# Side-chain requirements for a minibinder against a Leviviricetes coat protein

The exposed edge of a β-sheet offers backbone hydrogen bonds that almost any extended peptide could satisfy, so a binder must find its specificity in the surrounding side chains. On the Leviviricetes coat protein considered here, that means meeting a mixture of charged, polar and aliphatic groups with a single small fold. The starting design, a 73-residue minibinder, pairs its second strand with the target's sheet and lays its second helix across the sheet's face.

Target sequence: MLSDPISYKVAGVATNHPRTAVGTEFNEYSVSDGTSVVRVGSSKTKGRVRKFVSKTATKVAADPISAVNQSVNAVVTVTLSNASFGFTTAELKALVLDAADFLTNTSGANTDKILGGER

Starting binder sequence: GVEGRAVIPIVPDPSVLPVMGKLMERMMRKLDGVRSEDDVLRADKEHLDEIEDKQPNPNAPVINITIVVYPNQ

Here is the predicted structure of the unmutated complex.
């Protein structure tokens, strides 16, 4: 079981998120005002296990079309889907860490490009 | 992609790459309709199902990263 609280960065700053819910498919961890919520969970489908970490950041902003203030969410979800054989736990970990390195190396250059629409 | 959206599928089997462009277009259309966190989870599940259905080895692991912005009520 992950720790209570977990640490997850908010705007680049490591921030504690206490566990606020326990569910059958995921646990939820949230800062006190709910503006940063992390969900960590798993599910099974077609003989595969899917494990995910999802962070939702919430702010209030005016919709430029309607001019109405709305709660706006930005969600980043990382999912690993694997079957029971073919890759070891160490290999699966390496795949996840390699993906994280791709997005973070060179001061996030690839992330900047992807958010700008490059493929 | 579209501003405020990105999907990054990481598949170890390169044989999926020829169809990935089509699957990515379908995923981006699913994200156009997202209005809740449940919608994100549903879109991710369907996207992963589609990738895994196209893999020659259905047991090959898939990593997917989804970034989406939506209004929430």
């Amino acid at each position: 079981m992950l720790s209570d609280p977990i640490s997850y960065k908010v705007a680049g700053v490591a921030t504690n998120h206490p566990r606020t819910a326990v569910g059958t498919e995921f646990n939820e961890y949230s800062v006190s005002d709910g503006t940063s919520v992390v969900r960590v969970g798993s599910s099974k489908t077609k003989g595969r296990v899917r494990k995910f970490v999802s962070k939702t950041a919430t702010k209030v902003a005016a919709d430029p079309i309607s001019a109405v203030n709305q709660s706006v969410n930005a969600v980043v979800t990382v999912t690993l889907s694997n079957a029971s054989f073919g890759f070891t736990t160490a290999e699966l970990k390496a795949l996840v860490l390699d993906a994280a390195d791709f997005l973070t190396n060179t001061s996030g250059a690839n992330t900047d490009k992807i958010l700008g629409g490059e493929r | 992609g579209v501003e405020g959206r990105a999907v990054i599928p990481i598949v170890p089997d390169p044989s999926v790459l020829p169809v990935m462009g089509k699957l990515m277009e379908r995923m981006m259309r699913k994200l156009d309709g997202v209005r809740s966190e449940d919608d994100v989870l549903r879109a991710d599940k369907e996207h992963l199902d589609e990738i895994e259905d196209k893999q020659p080895n259905p047991n090959a692991p898939v990593i997917n990263i989804t970034i989406v912005v939506y209004p929430n009520q």

All structures and binding outcomes are computed predictions, not laboratory measurements. Each step applies one or more changes to the current lead, the best binder so far.

## 1. P71R

P71R is predicted to stabilize the complex with the target. At the end of the binder's second strand, proline only grazes target Q70, S71 and V72, whereas arginine forms a salt bridge with target D63 and a hydrogen bond to Q70. These polar contacts probably outweigh the loosening of binder Y70 from target N73 and V75. The change is carried forward.

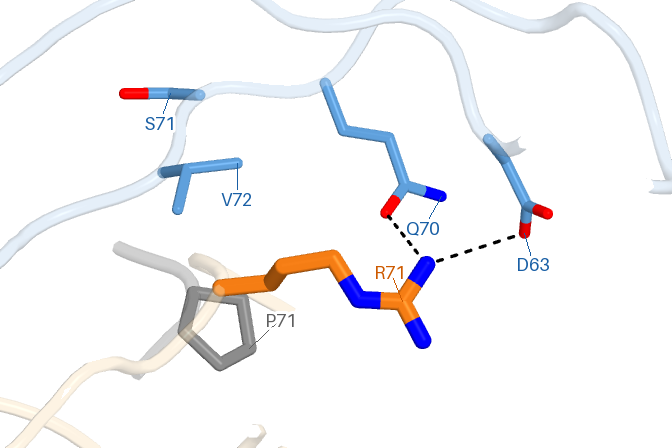
P71R, with the old side chain in gray, the new one in orange and target D63, Q70, S71 and V72 in blue. Each close-up shows one of several predicted models, with close polar atoms joined by dashes; only those that persist from model to model count as bonds in the text.

## 2. L48E, E52Y and P58A

With L48E, E52Y and P58A, the binder is expected to bind far less tightly. In the second helix, E48 gains a salt bridge with target R50, but Y52 gives up the glutamate's bridges to target R48 and R50. In the following loop, A58 loses the backbone hydrogen bond to target R48. Weaker engagement of that arginine is a plausible cause, although the changes cannot be separated.

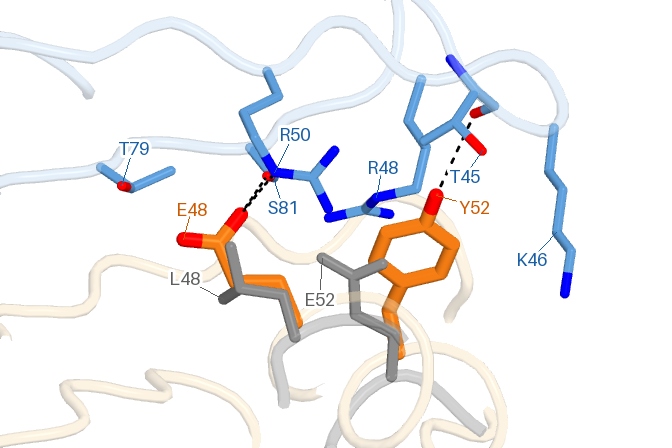
E52Y and L48E beside target R48, R50, T79 and S81.

## 3. E37D, L48Y and E52H

The variant carrying E37D, L48Y and E52H is modelled as a much weaker binder than the current lead. Within the second helix, D37 still pairs with target R39, and Y48 covers the same residues as leucine. H52 hydrogen-bonds to target R48 but forms no salt bridges, and binder D49 also loses its bridge to target R50. Poorer charge pairing may explain the decline.

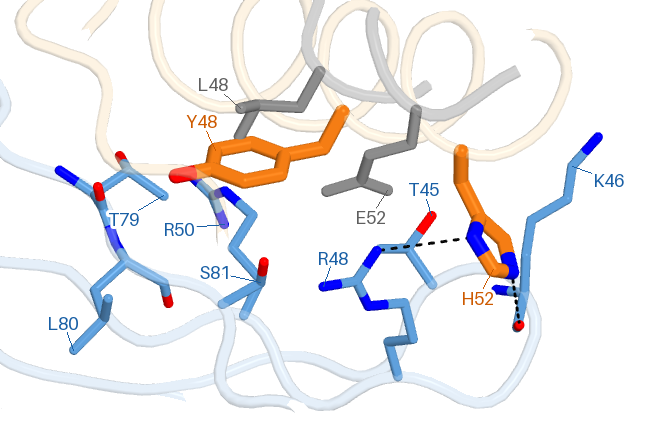
L48Y and E52H near target R48, R50, T79 and S81.

## 4. K45L, I65L and R71E

Together, K45L, I65L and R71E are predicted to destabilize the complex severely. In the current lead, binder K45 and R71 pair with target E25 and D63 respectively, while binder I65 rests against target V78 and L103. The variant cannot be placed reliably on the target, so its contacts are unknown, and any penalty from removing the positive charges remains conjecture.

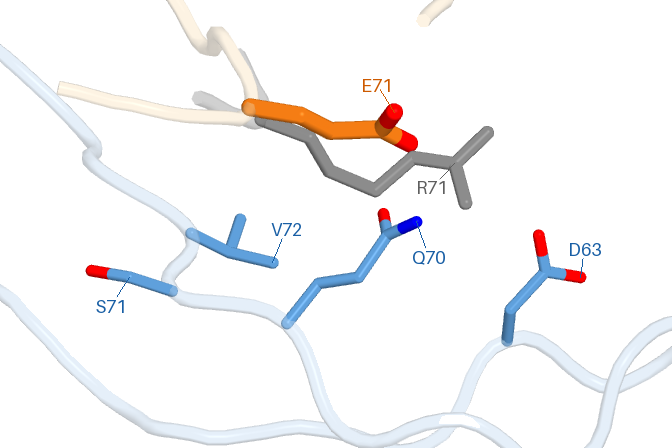
R71E with target D63, Q70, S71 and V72.

## 5. V62I

With V62I, the binder is expected to bind about as tightly as before. Either residue, at the start of the second strand, hydrogen-bonds to target S81 through the backbone. Both are β-branched and well suited to a strand, which may be why the extra carbon matters little. The current lead stays as it is.

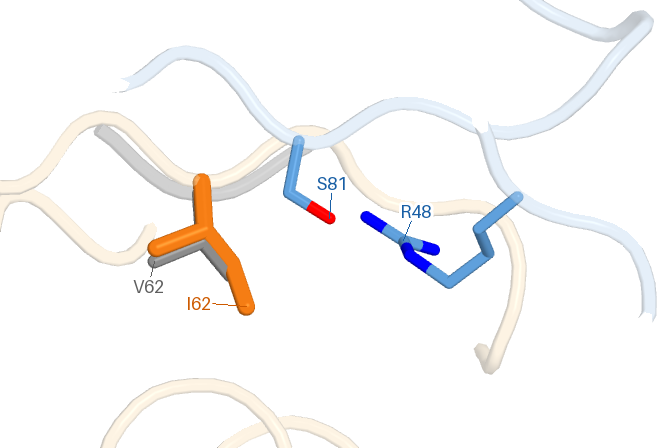
V62I beside target R48 and S81.

## 6. P58D, I65F and V68Y

Set against the current lead, the P58D, I65F and V68Y variant is a far weaker predicted binder. Binder positions 58 and 68 keep their backbone hydrogen bonds to target R48 and V75, and F65 meets target V78 and L103 as isoleucine does. The contacts do not explain the loss, though aromatic bulk on the paired strand may be hard to accommodate.

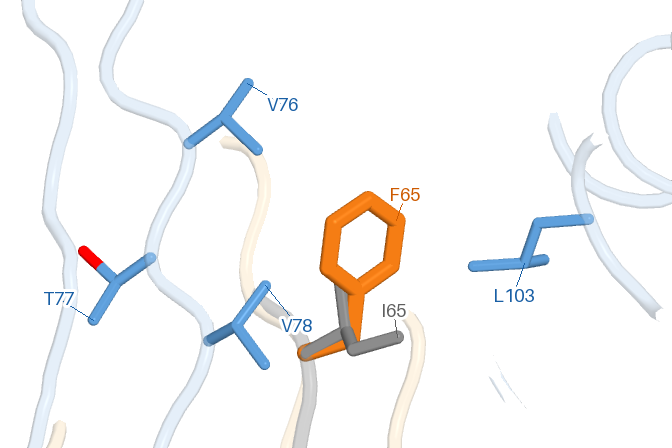
I65F among target V76, T77, V78 and L103.

## 7. E3L, K45R and Q55M

The combination of E3L, K45R and Q55M stabilizes the computed complex. In the first strand, L3 reaches target V72, where glutamate has no lasting contact. R45 preserves the helix's salt bridge to target E25, and loop residue M55 now brushes target R48. The added nonpolar contact could help, but no change is tested alone. All three enter the current lead.

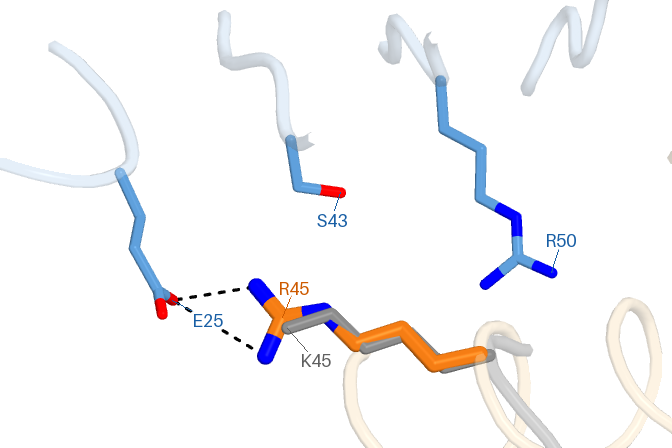
K45R with target E25, S43 and R50.

## 8. E52L, P58G and R71F

With E52L, P58G and R71F, much looser binding is expected. L52 still lies against target R48 but cannot form salt bridges, and G58 loses the backbone hydrogen bond to that arginine. F71 settles on target Q70 and V72 without the bridge to D63. Nonpolar packing appears to be a poor substitute for charge pairing at these sites.

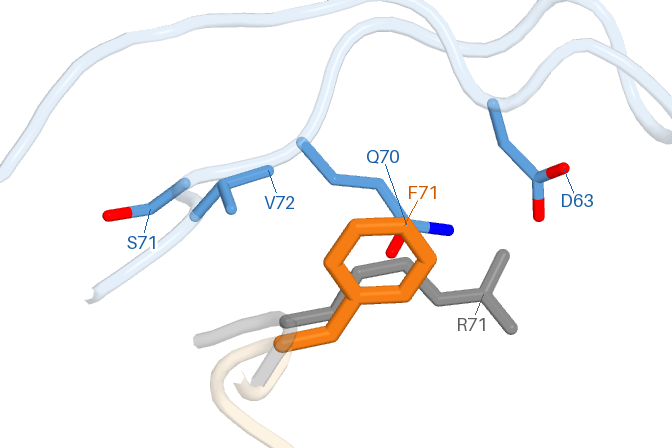
R71F beside target D63, Q70, S71 and V72.

## 9. I8A, I10V and V40A

The I8A, I10V and V40A variant is predicted to be a much weaker binder than the current lead. Each change shortens a nonpolar side chain. In the first strand, A8 no longer reaches target I114, and V10 loses a marginal contact with target A99. Helix residue A40 does sit against target V75, so the loss may arise mainly from poorer packing on the target's helices.

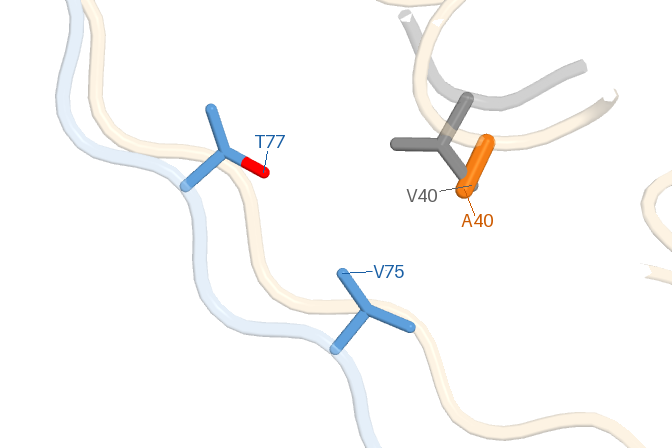
V40A next to target V75 and T77.

## 10. R45I, E52Y and P61E

R45I, E52Y and P61E greatly destabilize the modelled complex. I45 trades a salt bridge with target E25 for packing on T45 and R50, and Y52 forfeits the bridges to target R48 and R50. E61 leaves target F87 and L95 for N82 and L92, while its loop loses the backbone hydrogen bonds to target R48. Both ionic and hydrophobic losses probably contribute.

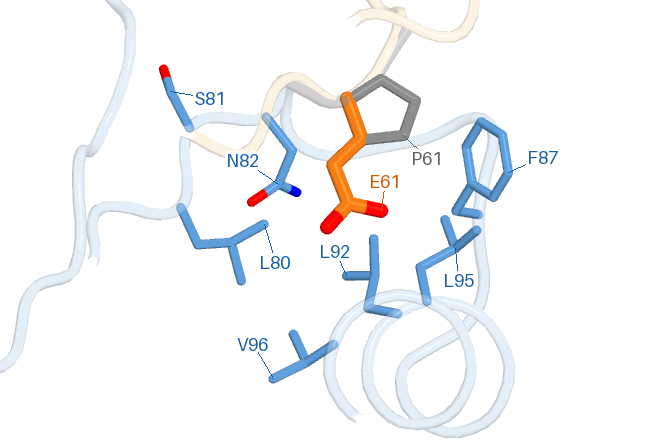
P61E among target N82, F87, L92 and L95.

## 11. P61S

With P61S alone, the binder is expected to bind less tightly. Proline, in the loop just before the second strand, nestles against target F87 and L95, whereas serine contacts only target N82. This isolated change suggests that the hydrophobic patch prefers the nonpolar ring, whose rigidity may also steady the loop.

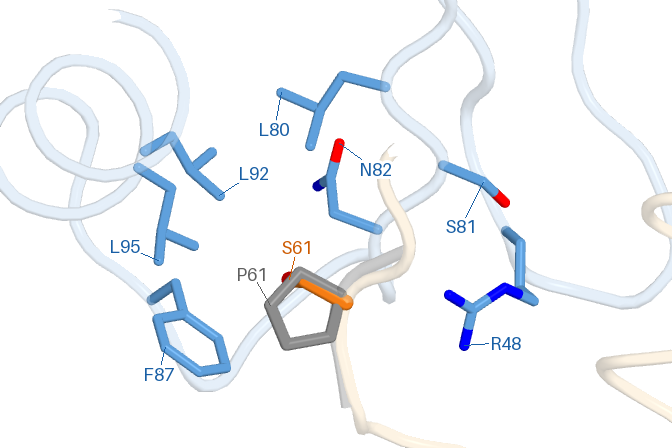
P61S with target N82, F87 and L95.

## 12. K30R, V62I and Y70M

The K30R, V62I and Y70M variant is a stronger predicted binder than the current lead. Position 30, in the first helix, makes no persistent target contact either way. I62 and M70 retain backbone pairing with target S81 and N73, although methionine drops the tyrosine's side-chain contacts with N73. None of this explains the gain, which may be indirect: binder P12 now meets target L95, and binder E37 adds contacts with target S54 and V75. All three changes are retained.

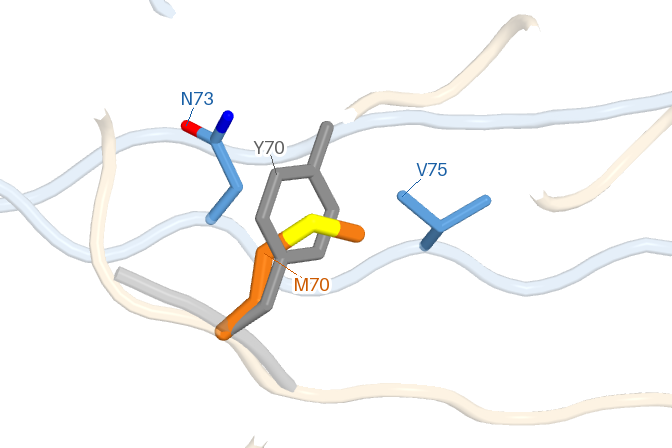
Y70M beside target N73 and V75.

## 13. E52D, I65M and R71E

E52D, I65M and R71E are predicted to destabilize the complex. D52 keeps the salt bridges to target R48 and R50 but loses the hydrogen bond to S81, and M65 touches target V76 as well as V78. E71 loses the arginine's bonds to target D63 and Q70. Reversing the charge near an aspartate is a likely contributor, though it is not isolated here.

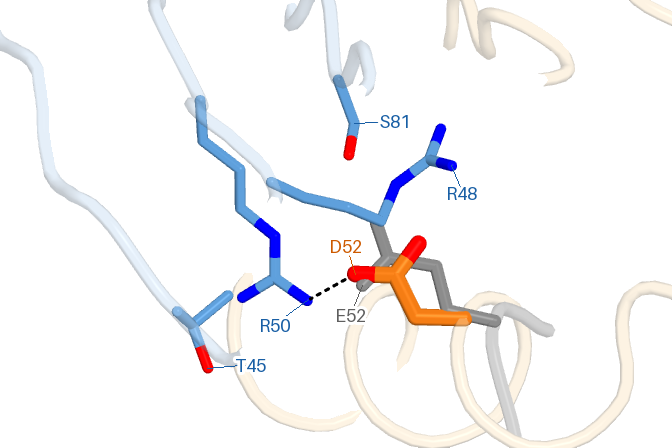
E52D with target T45, R48, R50 and S81.

## 14. D49E, E52K and N64K

With D49E, E52K and N64K, binding is expected to weaken. E49 keeps its charge but contacts target T45 instead of pairing with R50. K52 lies against target R48 without the glutamate's salt bridges, while K64 preserves backbone pairing with target T79. The helix presumably no longer complements the target's basic patch.

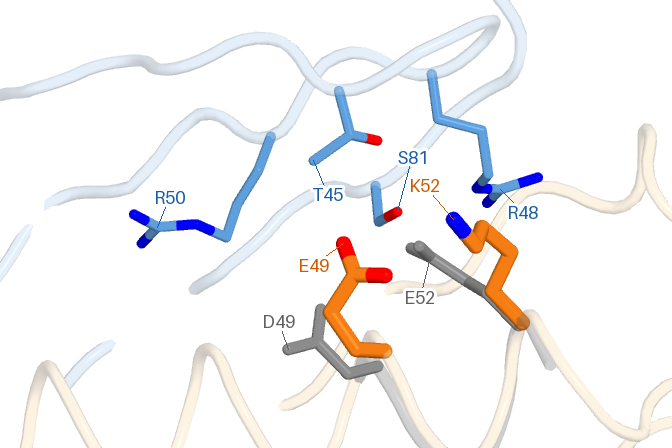
E52K and D49E near target T45, R48, R50 and S81.

## 15. E37K, D44E and I65M

Relative to the current lead, the E37K, D44E and I65M variant is computed to be a weaker binder. K37 finds a salt bridge with target E28, but places a positive charge beside its former partner, target R39, and loses the hydrogen bonds to S54 and T56. E44 keeps the hydrogen bond to target T77, while M65 only skims target V78. Either repulsion or looser strand packing could be responsible.

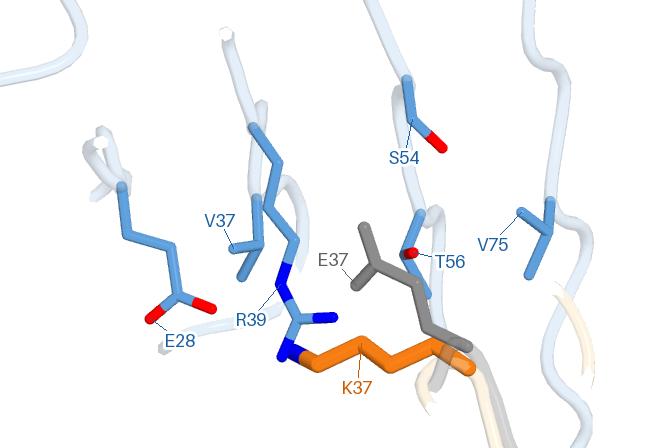
E37K among target E28, R39, S54 and T56.

## 16. I65F, V68I and R71M

I65F, V68I and R71M strongly destabilize the predicted complex. F65 extends to target A99 and L103, and I68 adds packing on target V75. However, binder I10 and P12 lose contact with target A99 and L95, suggesting that the ring may crowd its neighbours. M71 touches target Q70 but cannot replace the salt bridge to D63.

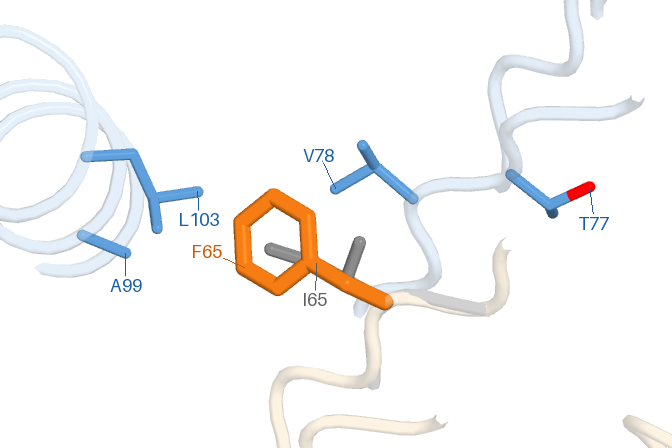
I65F with target T77, V78, A99 and L103.

## 17. L41F, D49N and R71A

With L41F, D49N and R71A, the binder is expected to hold the target less tightly. Helix residue F41 lies on target F52, as leucine does. N49 reduces the salt bridge with target R50 to a hydrogen bond, and A71 is too short to bond with target D63 or Q70. The lost charge pairs offer the simplest explanation.

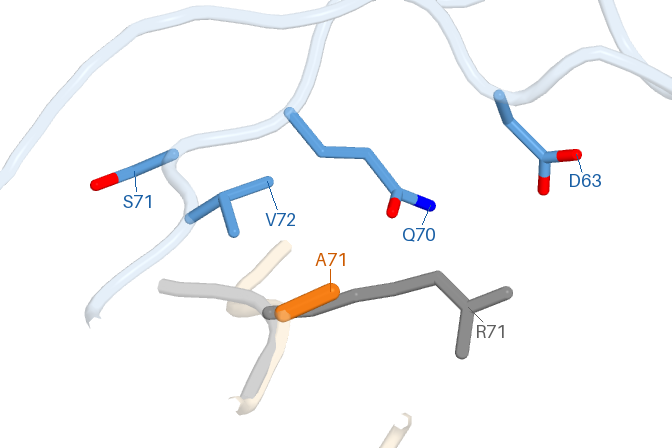
R71A beside target D63, Q70, S71 and V72.

## 18. R45F, P58K and N64V

The R45F, P58K and N64V variant is predicted to be roughly equivalent to the current lead. In that lead, R45 no longer pairs with target E25 and only grazes R50, whereas F45 lies against target S43, R50 and F52. K58 and V64 keep the backbone hydrogen bonds to target R48 and T79, which may explain their tolerance. The changes are not adopted.

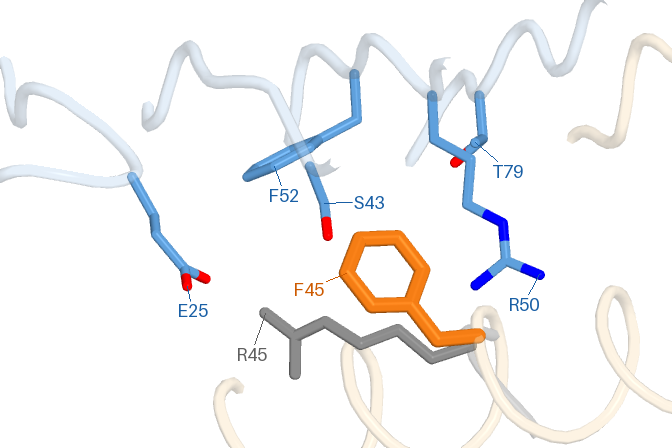
R45F among target E25, S43, R50 and F52.

## The final design and what the target favors

The best design is the lead from step 12, carrying E3L, K30R, K45R, Q55M, V62I, Y70M and P71R. It is predicted to bind far better than the starting design, and its interface is modelled with confidence.

Final binder sequence: GVLGRAVIPIVPDPSVLPVMGKLMERMMRRLDGVRSEDDVLRADREHLDEIEDKMPNPNAPIINITIVVMRNQ

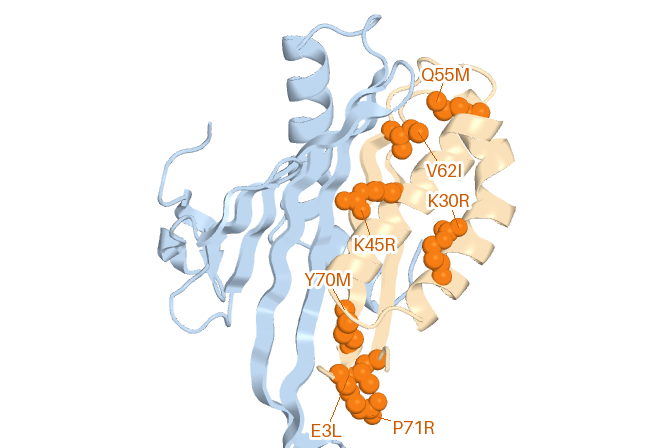
The final complex, with the target in pale blue, the binder in pale orange and side chains that differ from the start as orange spheres.

The predictions favor a binder whose residues 62 to 72 pair through the backbone with target residues 71 to 81, with complementary charges near both ends. The clearest preference is for arginine at binder position 71, facing target D63 and Q70: it helps on its own, and every variant replacing it fares worse. On the second helix, the favored residues are acidic, with binder E52 against target R48 and R50, binder D49 against R50, and binder E37 against target R39. The evidence for these acids comes entirely from combined changes.

At the hydrophobic contacts, the predictions favor binder P61 against target F87 and L95. Less directly, they support keeping isoleucine at binder positions 8, 10 and 65, against target I114, A99 and V78. Binder positions 45, 58, 62 and 64 accept some substitutions. The changes to avoid, on this computed evidence, are neutralizing or reversing the charges at binder positions 37, 49, 52 and 71, making position 61 polar, trimming the first strand's isoleucines, and placing an aromatic or more flexible side chain at position 65.